Reading the Interface Between a Minibinder and a Nucleoside Monophosphate Kinase

The target was a nucleoside monophosphate kinase from Flavobacteriaceae, possibly one domain of it. The binder was a 65-residue minibinder that met it with two helices.

Target sequence: MIIIYRYQIQRGILPIFRELIEKNELNEFNVIDTETIRSRLANPTTEVDEKVKYHIDNGLLISDAYLIDALIQNWDSKKHNILVDFPRNIEQLNVLKFHLDNLNDNIEKIIYYKVNDFDKIYDIAQNNYGKVYDADMKKQTIESMQKQMDRAEKMIEKLNDIPVIELDFLDENTKELK

Starting binder sequence: MSRLERVKKNYDSLASFYKSKIKYYQKLARETGKEKEYKKKIEHYKFNLEELNRIMKKYARKLEN

In silico complex, binder last:
């Protein structure tokens, strides 16, 4: 399994990583991301799903064991699995390792798409959608990028035994994957 | 070490962590009197333990087949 830490902005600004894989027809990869969790909670089918929805609605912590199990349900033995923006903390990492041991998989490397120029991200968003004039949207975008990058860097520091490939987010996402 | 032994070792480690967190926050709630504040943390780790046990039962069935 490859872990990718990449800034995930709203679909209306830049394509999410899953869309880049699909656009480039990289069918050997299986992408596991937050859409897996969103889809499961949009249509709760179990008592556990309803309990998690209750926690979210009341501002309570989401179970790491549930969260990682929900992500891993989409793990595919026939493909190269990519996990996007998880684990986010040590407790999630420990649950992930428990699952991977059961699946005869391991974390082989981390790919970190670092944002080095927040103003350039804003310029790309304006160019791509032609209507990013809201100062609140710019502020939210920068704060979201900084928060996600800080979280990723904390995890990379704790995962010091795993090879890390650092890439420039803008170079890789403005030059299509082809 | 067998695959089943490795899985059980990892489960025991993770379950022990959740149990110790429950005990820690229960103690802290009693000592500080802030039971409502720590109730959320206690419920969080109880839920984690419940989910871990459900996941372990799922994998134990697969290992038997």
């Amino acid at each position: 399994m490859i872990i990718i830490y990449r800034y995930q902005i709203q679909r209306g600004i830049l394509p999410i990583f899953r869309e880049l894989i699909e656009k480039n027809e990289l069918n050997e990869f299986n992408v596991i991301d937050t859409e897996t969790i969103r889809s499961r909670l949009a249509n709760p089918t179990t008592e556990v799903d309803e309990k998690v929805k209750y926690h979210i609605d009341n501002g309570l912590l989401i179970s790491d064991a549930y969260l990682i199990d929900a992500l891993i349900q989409n793990w595919d033995s026939k493909k190269h699995n990519i996990l996007v923006d998880f684990p986010r903390n040590i407790e999630q990492l420990n649950v992930l390792k428990f699952h991977l041991d059961n699946l005869n998989d391991n974390i082989e490397k981390i790919i970190y798409y670092k944002v080095n120029d927040f103003d350039k991200i804003y310029d790309i968003a304006q160019n791509n959608y032609g209507k990013v004039y809201d100062a609140d949207m710019k502020k939210q975008t920068i704060e979201s990028m900084q928060k996600q990058m800080d979280r990723a860097e904390k995890m990379i520091e704790k995962l010091n035994d795993i090879p890390v490939i650092e890439l420039d987010f803008l170079d890789e996402n403005t030059k299509e994957l082809k | 070490m067998s695959r089943l032994e490795r899985v059980k070792k990892n489960y025991d480690s993770l379950a022990s962590f959740y149990k110790s967190k429950i005990k820690y926050y229960q103690k802290l709630a009693r000592e500080t009197g802030k039971e409502k504040e720590y109730k959320k943390k206690i419920e969080h780790y109880k839920f984690n333990l419940e989910e871990l046990n459900r996941i372990m039962k799922k994998y134990a069935r697969k290992l038997e087949n």

The structures were computer models, and the binding effects were predictions drawn from scoring those modelled interfaces; nothing was measured.

The site on the target combined greasy patches with scattered charges. Target F98 lay near its center, touched by V7, L52, I55, M56 and Y59 of the binder. Around it stood target N94, V95, D101 and N102. Binder helix 2 also reached a second patch, where F47 packed against target V48, K51, V52, H55 and S63. Close by, N48 hydrogen-bonded to target S63 and to the backbone of target D64 and A65. At the edges, Y45 hydrogen-bonded to target E91 and K58 formed a salt bridge with target D69.

Each candidate below was compared with the baseline, the best design up to that point.

1. The first candidate carried K40L+Y45F, both on helix 2. Predicted affinity fell sharply, and the starting design remained the baseline. L40 still packed on target L60, as K40 had. Y45 had packed on target E91 and hydrogen-bonded to it, whereas F45 made no lasting contact. Phenylalanine lacks the hydroxyl, so the lost hydrogen bond probably contributed, though the pair was not separated.

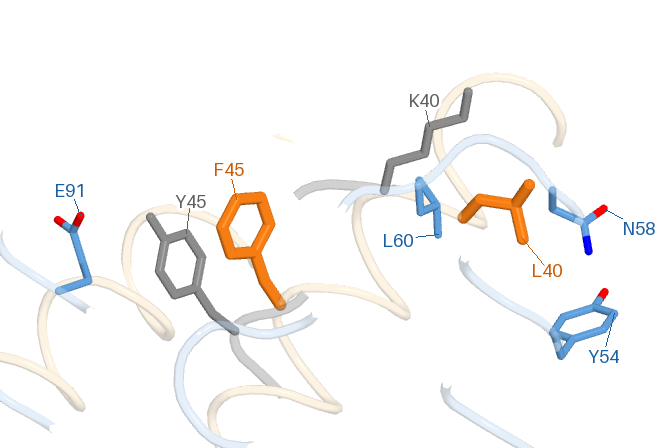
K40L+Y45F, with the old side chains in gray, the new ones in orange, and target Y54, N58, L60 and E91 in blue. The close-ups each come from a single predicted structure, whose polar contacts are dashed; the text follows the consensus of the predictions, so the two can differ.

2. Next came Y59H, near the end of helix 2. The modelled interaction got stronger, and H59 entered the baseline. Y59 had packed on target F98, H99 and N102 and hydrogen-bonded to H99; H59 kept F98 and N102 and hydrogen-bonded to N102 instead. N10 and L14 now also packed on target F98. Histidine is smaller but still aromatic and polar, which may be why it suited this mixed spot.

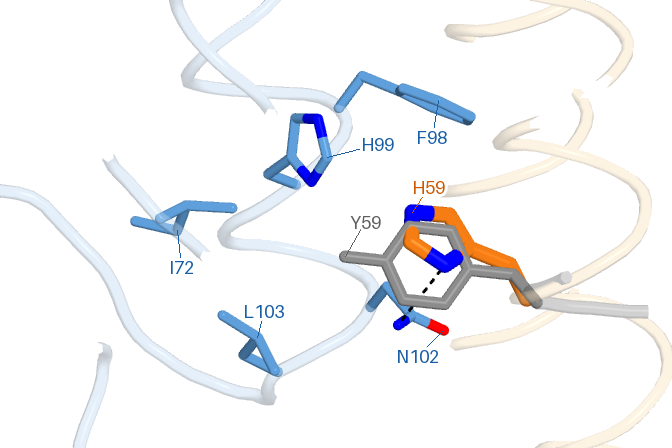
Y59H beside target I72, F98, H99, N102 and L103.

3. On helix 1, F17H was tested alone. It was computed to be strongly unfavorable, so F17 stayed. F17 had packed on target E91; H17 did the same and added a hydrogen bond, while E50 gained a salt bridge with target K51. Only L14's packing on target F98 disappeared. These contacts do not account for so large a drop.

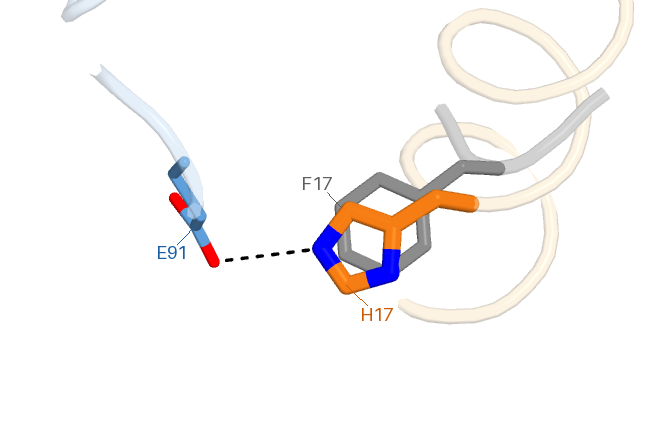
F17H beside target E91.

4. F47T then changed the large aromatic side chain of helix 2's second patch. The modelled interaction became far weaker, and the baseline was unchanged. F47 had packed on target V48, K51, V52 and S63, but T47 only grazed H55 and S63. Threonine is probably too small and polar to cover this surface.

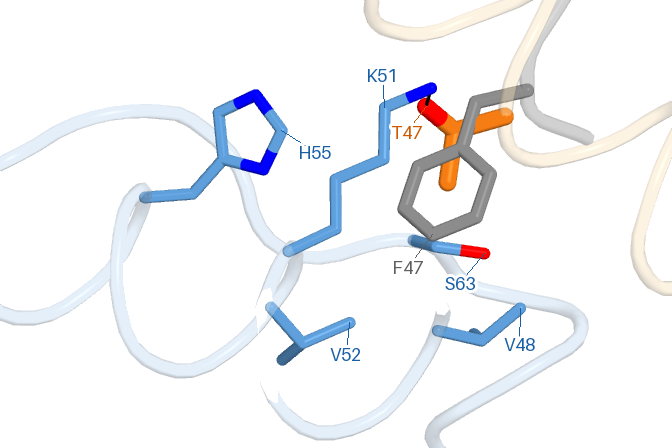
F47T among target V48, K51, V52, H55 and S63.

5. E51K+R54D reversed two charges on helix 2. Predicted affinity dropped steeply, and neither mutation was kept. E51 had packed on target A65 and Y66, while R54 had paired with target D69 despite lying near the like-charged target R40. The model found no reliable placement for the new version. An acid at 54 could not replace the salt bridge to D69, a likely part of the cost.

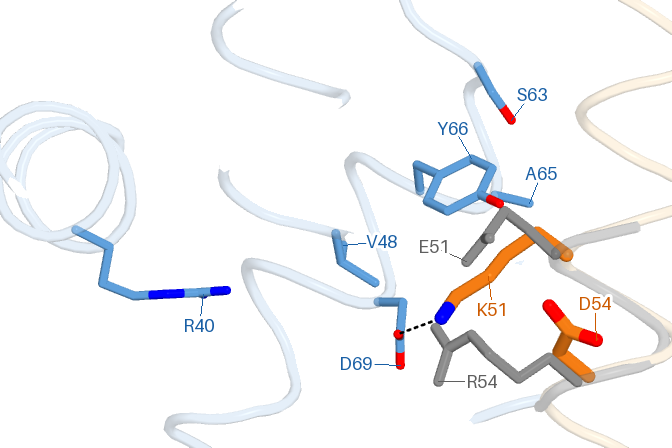
E51K+R54D with target R40, V48, S63, A65, Y66 and D69.

6. F17P+H44N altered both helices. The pair was computed to be highly unfavorable, leaving the baseline in place. P17 lost F17's packing on target E91, while N44 still packed on target L61, as H44 had. L52 and H59 gained contacts, but R3 and V7 lost packing on target N102, and L14 lost V95. Proline tends to disrupt helices, a plausible reason for the wider shift.

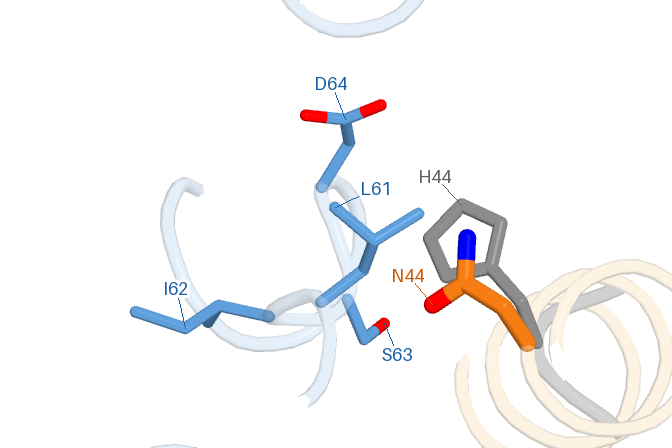
The H44N part of the pair, with target L61, I62, S63 and D64.

7. Four mutations came together in L14A+F47L+E51A+R54E. The modelled interaction weakened greatly, and none was carried forward. L14 had packed on target N94, V95 and F98; A14 held none of them. L47 kept K51 and S63 and touched H55, but gave up V48 and V52. A51 retained A65 and Y66, while E54 packed on V48 without R54's salt bridge to D69. Lost hydrophobic bulk at 14 and 47 may explain part of the fall.

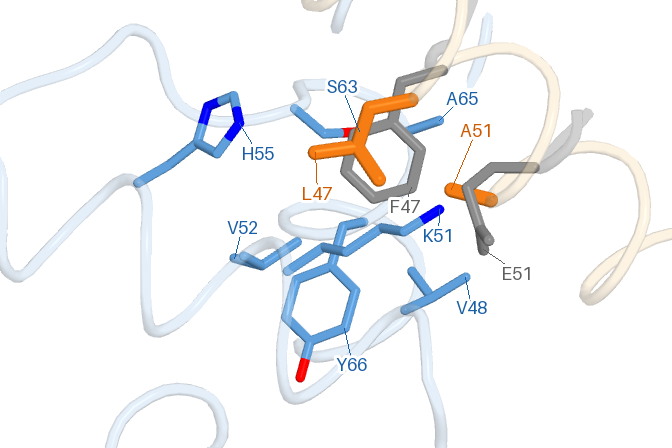
F47L and E51A, with target V48, K51, V52, H55, S63, A65 and Y66.

8. R6E+R54H+I55V+M56L followed. Predicted affinity again fell by a large margin, and the baseline held. In it, R6 packed on target D101, R54 paired with D69, I55 packed on A65, D69, F98 and H99, and M56 covered F98. The altered binder had no trustworthy modelled position, so its own contacts cannot be read. Placing an acid at 6, near target D101, was one probable burden.

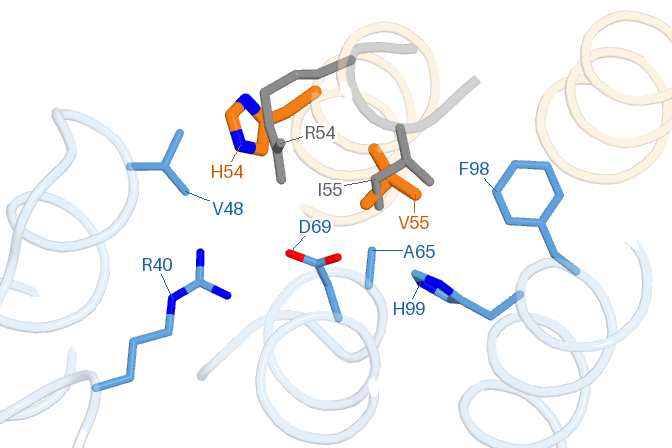
I55V and R54H, with target R40, V48, A65, D69, F98 and H99.

9. F17H returned within F17H+N48E+E51M+R54Q. The group was computed to be very unfavorable and was dropped. H17 again hydrogen-bonded to target E91. E48 kept N48's hydrogen bonds to S63 and the backbone of D64 and A65, but brought a negative charge close to D64. M51 packed on V48 and Y66, and Q54 lost the salt bridge to D69. Repulsion at D64 may have hurt, although F17H had already failed alone.

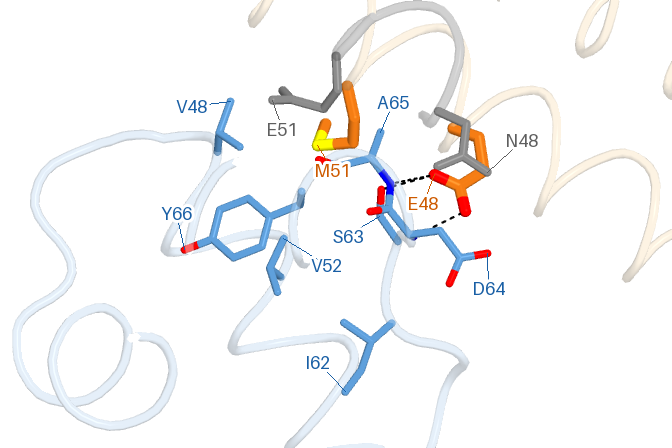
N48E and E51M, with target V48, V52, I62, S63, D64, A65 and Y66.

10. L14I+E51V joined one change on each helix. Predicted affinity rose, and both mutations entered the baseline. I14 packed on target N94, V95 and F98, just as L14 had, and V51 kept E51's packing on A65 and Y66. R54 moved from its salt bridge with D69 to packing on V48, while I55 lost A65. An uncharged, greasy side chain at 51 probably suits A65 and Y66 better, but the two mutations were not tested apart.

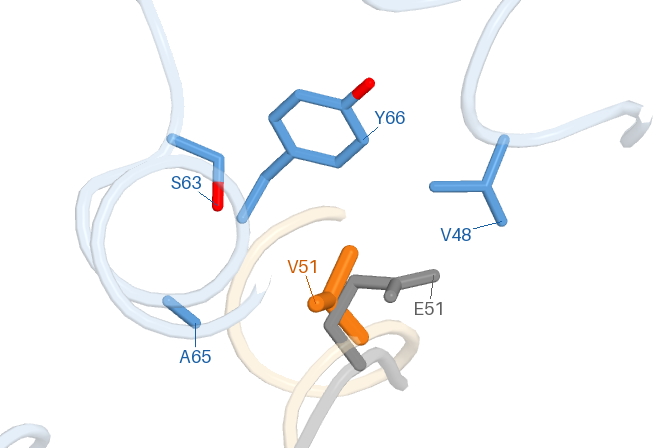
The E51V part of the pair, with target V48, S63, A65 and Y66.

11. V51P+L63I was built on that new baseline. The modelled interaction got much weaker, and V51 and L63 stayed. P51 packed on target A65, Y66 and also D69, while L63's slight touch on N102 vanished. Y18 took over the hydrogen bond to E91 from Y45, and F17 and K40 lost their packing. Proline's poor fit within a helix may matter more here than the contacts at 51 itself.

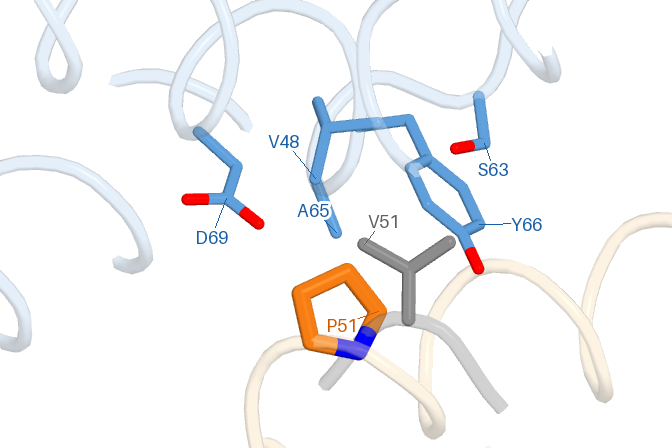
The V51P part of the pair, with target V48, S63, A65, Y66 and D69.

12. N48H+E50R+L52I+L63A changed four positions on helix 2. Predicted affinity plunged, and all four were rejected. In the baseline, N48 hydrogen-bonded to target S63 and the backbone of D64 and A65, L52 packed on F98, and E50 lightly touched V48 and K51. No dependable pose emerged for the candidate. R50 would set a positive charge near target K51, possibly one problem among several.

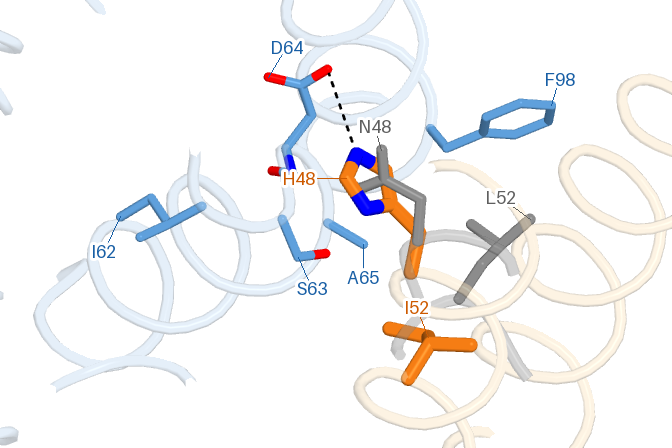
N48H and L52I, with target I62, S63, D64, A65 and F98.

13. H44T+Y45Q affected neighboring residues. The pair was computed to be strongly unfavorable, so H44 and Y45 remained. H44 had packed on target L61, which T44 barely reached along with S63. Y45's hydrogen bond to E91 was lost, though K21 formed a salt bridge there. N48 no longer packed on S63, and K58 lost its salt bridge with D69. The smaller T44 probably covered L61 less well.

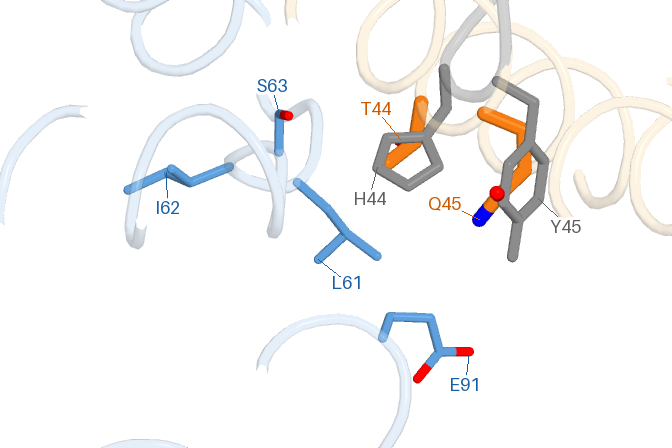
H44T+Y45Q with target L61, I62, S63 and E91.

14. N10R+H44F+K58R+H59Y spanned both helices. The modelled interaction strengthened, and all four mutations joined the baseline. R10 packed on target K97, F98 and D101 and formed a salt bridge with D101, where N10 had only a hydrogen bond, though it also sat near the like-charged K97. F44 still packed on L61, and R58 kept the salt bridge with D69. Y59 regained H99 through packing and a hydrogen bond. The new charge pairing with D101 may have helped, but no single mutation can take the credit.

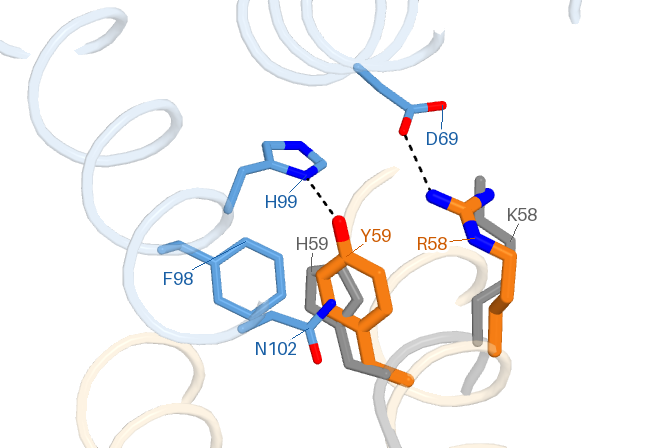
H59Y and K58R, with target D69, F98, H99 and N102.

15. R58K tested one of those changes in reverse. Predicted affinity was essentially unchanged, and R58 was retained. K58 only brushed target D69, where R58 had made a salt bridge, while R3 gained packing on D101. Both side chains are positively charged, which may be why the exchange was tolerated.

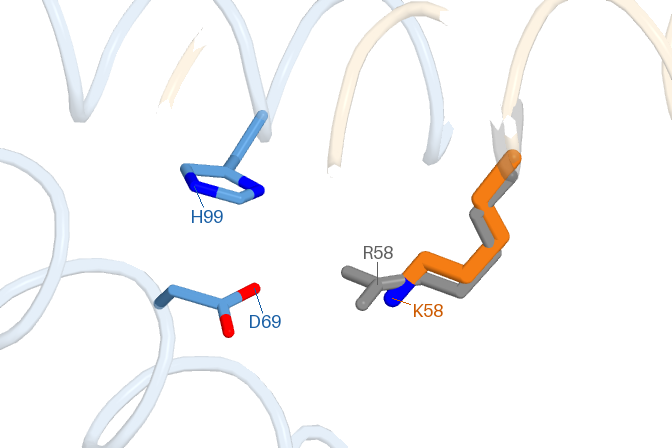
R58K beside target D69 and H99.

16. R10F+I55L changed one residue on each helix. Predicted affinity fell heavily, and the baseline was kept. R10 had packed on target K97, F98 and D101 and paired with D101; I55 had packed on D69, F98 and H99. The candidate had no credible modelled pose. Phenylalanine cannot form R10's salt bridge, a likely loss, but the role of I55L remains unresolved.

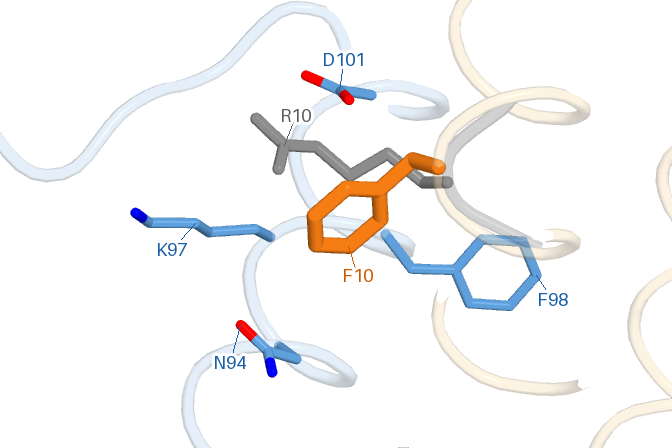
R10F laid onto the earlier design's pose, with target N94, K97, F98 and D101.

The best design overall was therefore the baseline formed by N10R+H44F+K58R+H59Y, predicted to bind far better than the start. It differed from the start by N10R, L14I, H44F, E51V and K58R, with Y59 back to its original identity.

Final binder sequence: MSRLERVKKRYDSIASFYKSKIKYYQKLARETGKEKEYKKKIEFYKFNLEVLNRIMKRYARKLEN

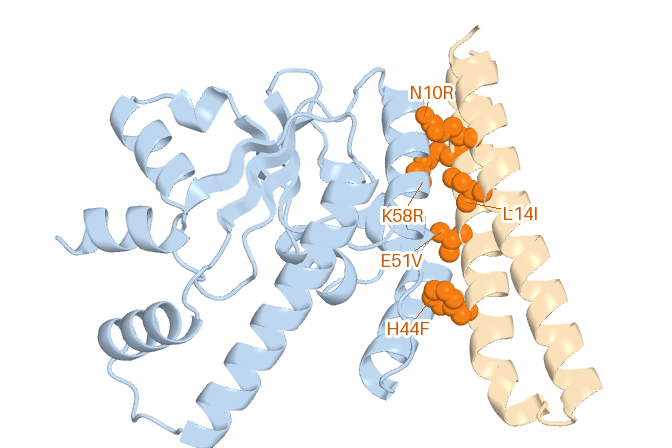
The whole final complex, with the target in pale blue, the binder in pale orange, and the side chains that differ from the start as orange spheres.

What this target wants from a binder, according to the predictions, is greasy cover at its center with well-placed polar and charged partners around it. Binder positions 14, 52, 55 and 56 face target F98 and favor hydrophobic side chains. Shape may matter too, since even conservative changes at 52, 55 and 56 appeared in failed groups. Position 59 accepted tyrosine or histidine.

For the second patch, the predictions favor a large aromatic at 47; threonine failed alone, and leucine failed in a group. Valine at 51 looks suitable beside target A65 and Y66, while proline there is best avoided. Phenylalanine at 44 is a reasonable choice over target L61.

At the edges, arginine at 10 suits target D101, and either lysine or arginine serves at 58 near D69. Keeping N48 and Y45 is the cautious choice, because their replacements failed, though always alongside other mutations. F17 should also stay: histidine failed there even alone, for reasons the contacts do not reveal. The predictions also advise against adding acids near target D64, D69 or D101, and they show that preserving a contact does not by itself preserve predicted affinity.